# Nanobody contacts around a proline of an RNase H type-1 domain

A helical proline lay at the centre of the nanobody's site on the target, an RNase H type-1 domain-containing protein. All structures and binding effects described here came from computation, not from measurement.

Target sequence: MKRVQLYTDGAARGNPGEAGIGILLYDENGATIDHYCEYIGTATNNVAEYRALVAGLRLAQKHQPCCVQVFMDSELLVKQMNGEYRVKNETLAEYFKTAKAMIPAFKEICFAHIPREKNSAADRLANKAIDEKIIL

Starting nanobody: QVQLQESGGGLVQAGGSLRLSCAASGTIFSEKSLGWYRQAPGKEREFVATITPERITVYADSVKGRFTISRDNAKNTVYLQMNSLKPEDTAVYYCAVVSWGRLRKFYWGQGTQVTVSS

In the starting model, target Pro104 was surrounded by binder Phe47 from the framework, Thr50 from CDR2, and Val98 and Trp100 from CDR3, while binder Tyr37 hydrogen-bonded to its backbone. CDR2 also lay along the target's helical residues Lys97, Ala101 and Met102. Each step was compared with the baseline, the best design up to that point.

## CDR2 and the helical face

Step 1, E54N in CDR2, sent predicted affinity far down. Binder Glu54 had rested against target Lys97, and the variant could not be placed reliably on the target. Asparagine is shorter and uncharged, so a lost attraction to the lysine was a plausible cause.

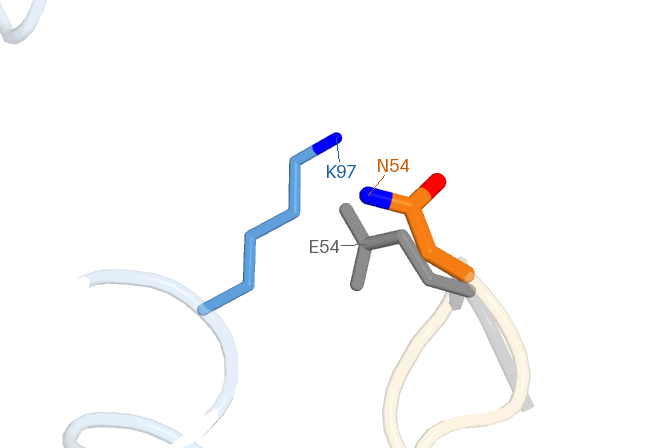
E54N beside target Lys97, with the old side chain in gray, the new one in orange and the target's residues in blue. Each close-up shows one of several predicted models, with close polar atoms joined by dashes; the text counts only contacts that most of the models share.

In step 2, the predicted outcome of T50Y/I56L for target engagement was a large loss. Binder Thr50 had touched target Pro104, and binder Ile56 had covered target Lys97 and Ala101. No dependable complex emerged. Tyrosine may have crowded the proline, or leucine's different branching may have suited the helix poorly; the swaps were not tested separately.

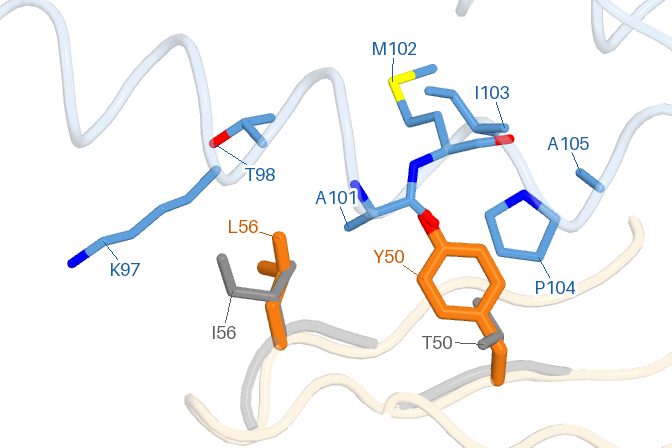
T50Y/I56L laid onto the baseline's pose, near target Lys97, Ala101 and Pro104.

Step 3, T50M/R104W, was computed to be strongly destabilizing for binding. Besides lengthening the side chain next to target Pro104, it removed CDR3 Arg104, which had lain against target Ile103 and hydrogen-bonded to the backbone of target Phe106 and Lys107. The variant's placement was uncertain, and either hydrophobic replacement could have been responsible.

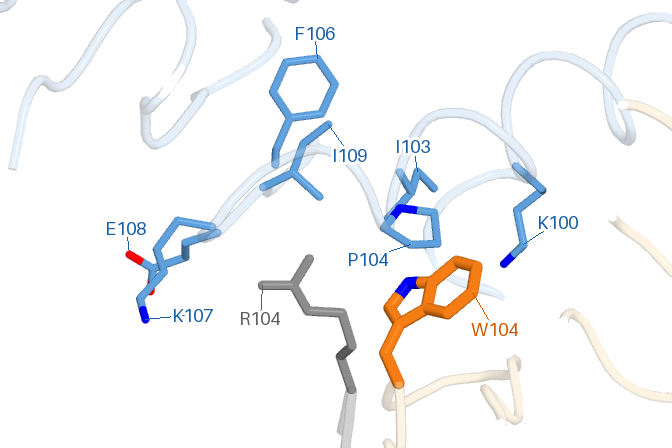
R104W with nearby target residues, including Ile103, Phe106 and Lys107.

In step 4, I56V lowered predicted affinity. Valine keeps isoleucine's branching but lacks one carbon, and may have covered target Lys97 and Ala101 less fully. There was no trustworthy model of the complex to confirm this.

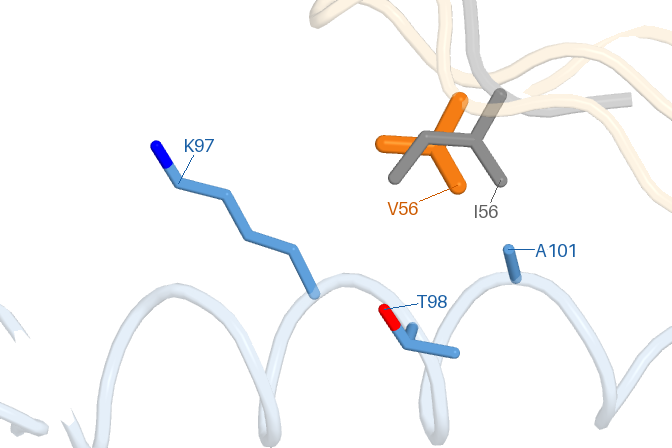
I56V beside target Lys97, Thr98 and Ala101.

The modelled outcome of step 5, E54D, was essentially no change in engagement. Binder Asp54 stayed against target Lys97 and formed a salt bridge with it. Aspartate is about the size of asparagine, so the contrast with step 1 suggested that charge mattered more than length. The baseline kept Glu54.

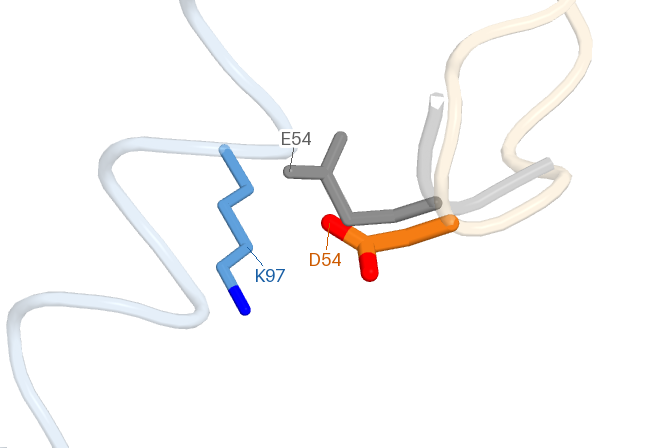
E54D beside target Lys97.

For step 6, T50S/T52V, the computed verdict was destabilizing for binding. These CDR2 threonines had contacted target Pro104 and Ala101, respectively. The first swap removed a methyl group, and the second replaced a hydroxyl with one. Their contributions could not be separated, and the new contacts remained uncertain.

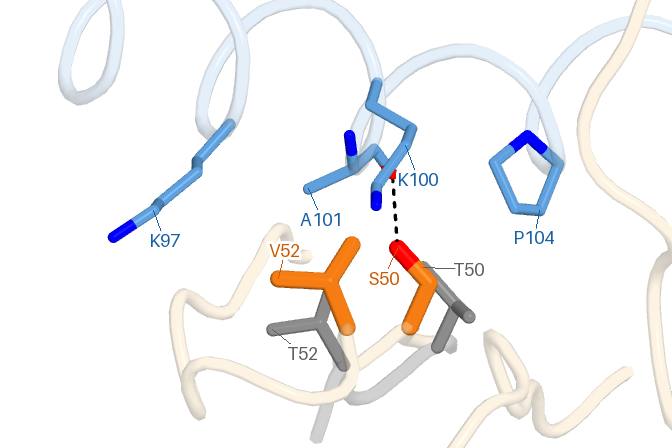
T50S/T52V near target Lys97, Lys100, Ala101 and Pro104.

Step 7, E54S, sharply reduced predicted affinity and left the complex poorly defined. Serine offered target Lys97 neither an opposite charge nor much surface, consistent with a preference for an acidic partner. The starting design remained the baseline.

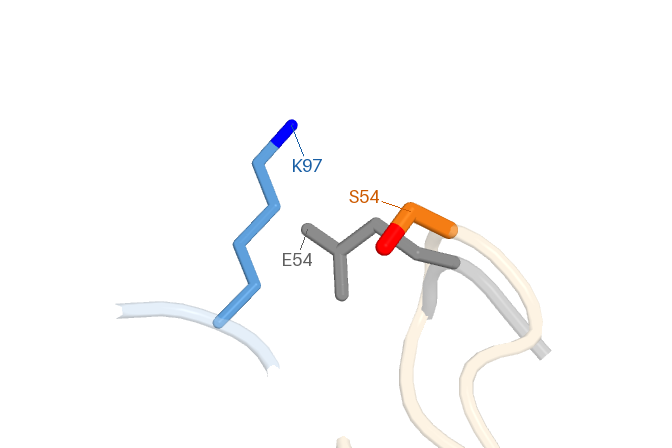
E54S beside target Lys97.

In step 8, the predicted outcome of T52S for engagement was a large improvement. Binder Ser52 touched target Ala101, as threonine had. Elsewhere, binder Glu44 lost its salt bridge to target Lys107, and binder Phe47 lost contact with target Pro104, so the contacts alone did not explain the gain. Removing the methyl group may have let CDR2 settle more comfortably against the helix. T52S was carried forward.

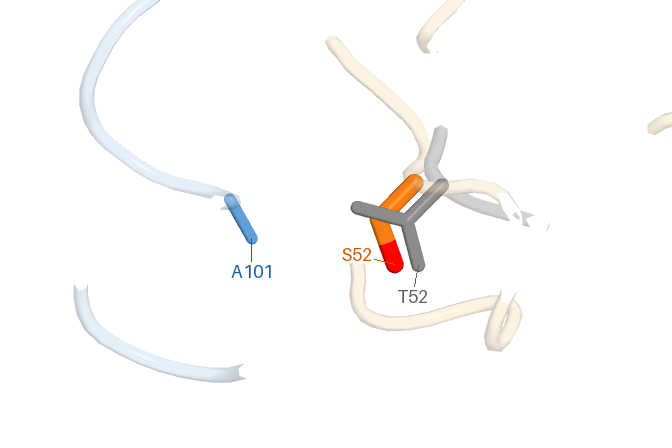
T52S beside target Ala101.

## CDR3 beside the target loop

Step 9, R104S, was predicted to stabilize binding. In the baseline, binder Arg104 had contacted target Ile103 and Glu108 and hydrogen-bonded to the backbone of target Phe106; serine only grazed Ile103. However, binder Glu44 regained its salt bridge to target Lys107, and binder Thr50 and Trp100 gained contacts with target Pro104 and Gly83, respectively. The long arginine may have made its own contacts at the expense of the wider fit. R104S joined T52S in the baseline.

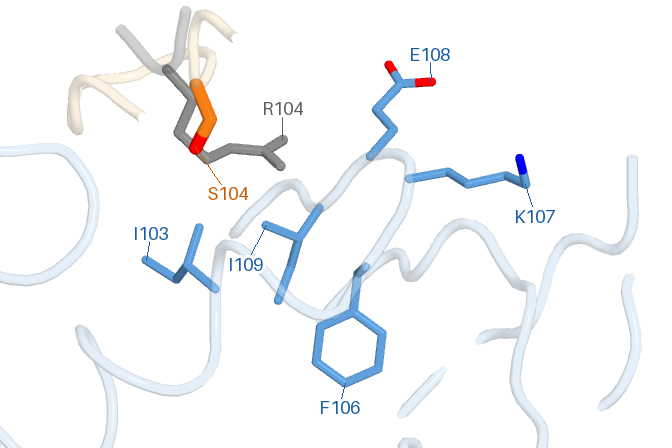
R104S near target Ile103, Phe106, Lys107 and Glu108.

## CDR2 around target Ala101

In step 10, I56G brought predicted affinity far down. Glycine removed the side chain that had covered target Lys97 and Ala101, and no reliable arrangement was found. Together with I56V, this suggested that the penalty grew as hydrophobic surface was removed, although added backbone flexibility could also have contributed.

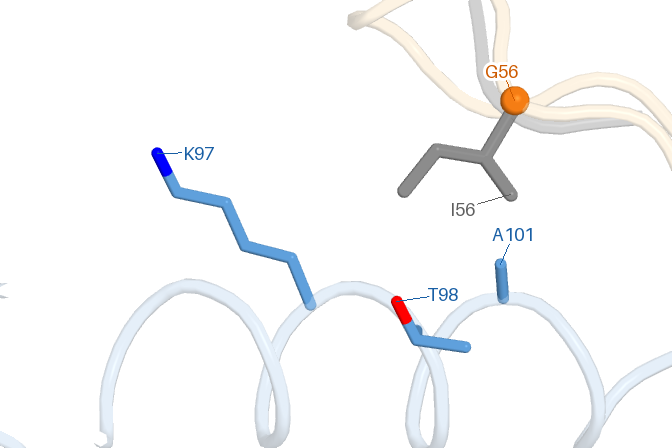
I56G laid onto the baseline's pose, beside target Lys97, Thr98 and Ala101.

The computed outcome of step 11, the reversion S52T, was a large loss of engagement. Threonine still touched target Ala101, but binder Phe106 lost its contact with target Pro104. This agreed with step 8 and suggested that one extra methyl group at the helix could disturb packing farther away.

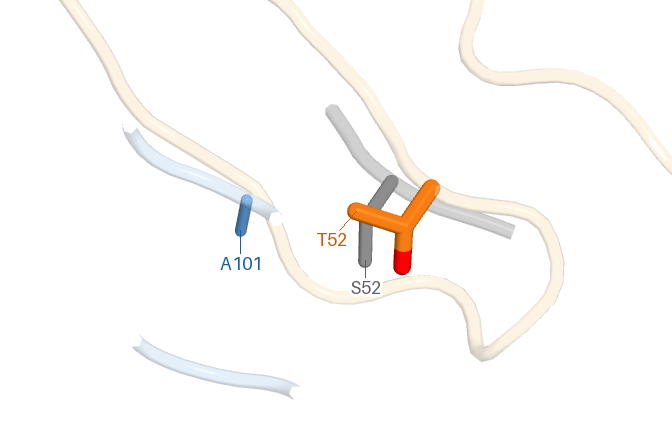
S52T beside target Ala101.

Step 12, I56R/V58I, was modelled as strongly destabilizing for binding. Binder Ile56 had lain on target Lys97 and Ala101, and binder Val58 on target Met102. Arginine may have been repelled by the lysine, or the larger isoleucine may have crowded the methionine. Without a dependable structure or the single swaps, the cause stayed open.

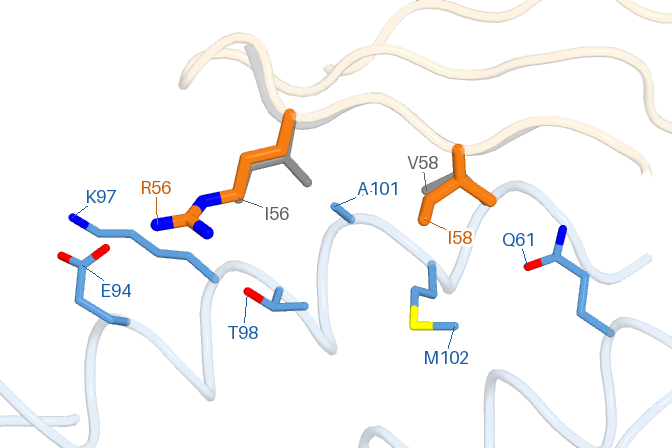
I56R/V58I laid onto the baseline's pose, near target Lys97, Ala101 and Met102.

## CDR3 and the margins of the site

In step 13, S99E/L103K raised predicted affinity. Neither CDR3 position made a persistent contact with the target before or after, so direct contacts did not account for the gain. The new charges might have influenced the loop's shape or its long-range electrostatics. Both swaps entered the baseline, with neither credited individually.

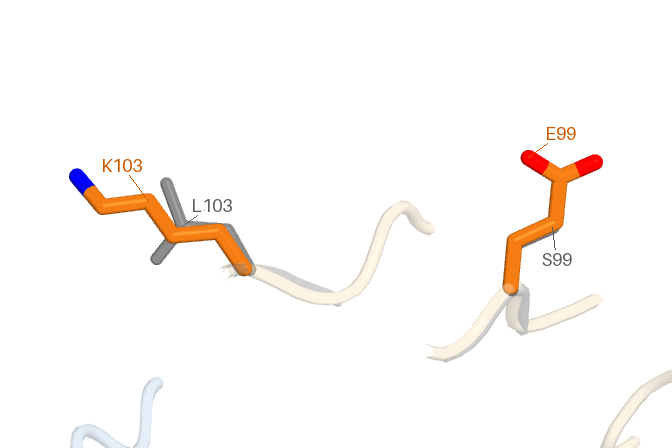
S99E/L103K, with no target residue close enough to be drawn.

The predicted outcome of step 14, the reversion S104R, was a loss of engagement. Where serine had only brushed target Ile103, arginine packed against it and hydrogen-bonded to the backbone of target Ile103, Phe106 and Lys107. Binder Trp100, however, lost its hydrogen bond to the backbone of target Met81. As in step 9, richer local contacts appeared to carry a cost elsewhere.

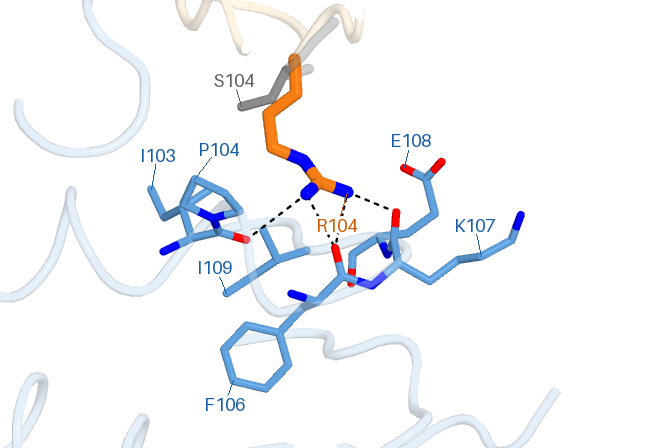
S104R near target Ile103, Phe106 and Lys107.

For step 15, E54Y in CDR2, the computed verdict was destabilizing for binding. Tyrosine still lay against target Lys97, but binder Thr50 lost contact with target Pro104, and binder Trp100 lost both its packing and its hydrogen bond with target Met81. The ring's surface may have partly offset the missing charge, since the penalty was milder than those of asparagine and serine on an earlier baseline.

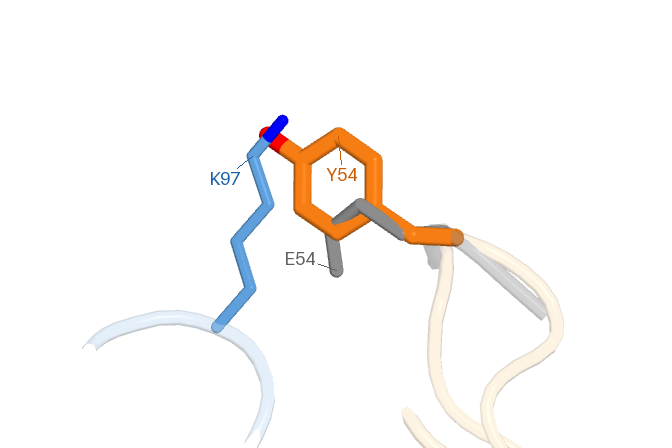
E54Y beside target Lys97.

## The whole interface

The best design was that of step 13, which carried T52S/S99E/L103K/R104S and was predicted to bind far better than the starting nanobody.

Final nanobody: QVQLQESGGGLVQAGGSLRLSCAASGTIFSEKSLGWYRQAPGKEREFVATISPERITVYADSVKGRFTISRDNAKNTVYLQMNSLKPEDTAVYYCAVVEWGRKSKFYWGQGTQVTVSS

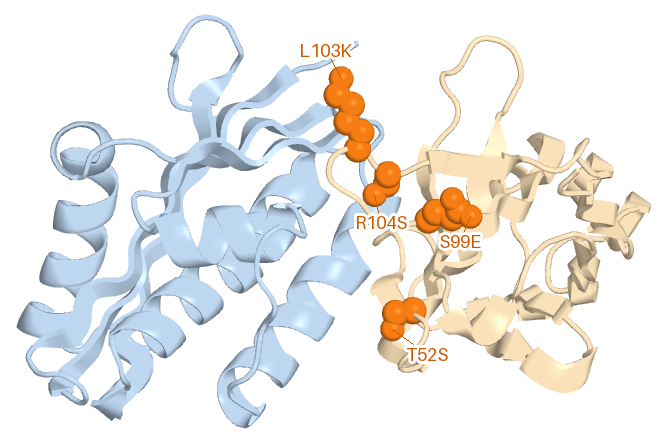
The final complex, with the target in pale blue, the binder in pale orange and the side chains changed by T52S/S99E/L103K/R104S as orange spheres.

This interface was modelled with confidence. Binder Thr50, Val98 and Phe106 enclosed target Pro104, whose backbone accepted a hydrogen bond from binder Tyr37. Binder Trp100 lay against target Met81, Gly83, Phe96 and Lys100 and bonded to the Met81 backbone, while binder Arg102 formed a salt bridge with target Glu84. Binder Glu44 and Arg45 engaged target Lys107, binder Phe47 touched target Gln61 and Ala105, and the backbone of binder Tyr59 bonded to Gln61. Of these binder residues only Thr50 was varied, so the roles of the others rested on the model alone.

For this target, the predictions favored keeping that largely hydrophobic enclosure of the proline, with a closely fitted CDR2 along the helix. On the binder, this meant serine at position 52 against target Ala101, an acidic residue at 54 facing target Lys97, and isoleucine at 56 covering both. Binder Thr50, and Val58 against target Met102, were best retained, although their alternatives appeared only in paired swaps. In CDR3, the predictions favored a small serine at 104 and the Glu99/Lys103 pair. They disfavored threonine's extra branch at 52, neutral residues at 54, smaller side chains at 56, and arginine at 104 despite its additional hydrogen bonds.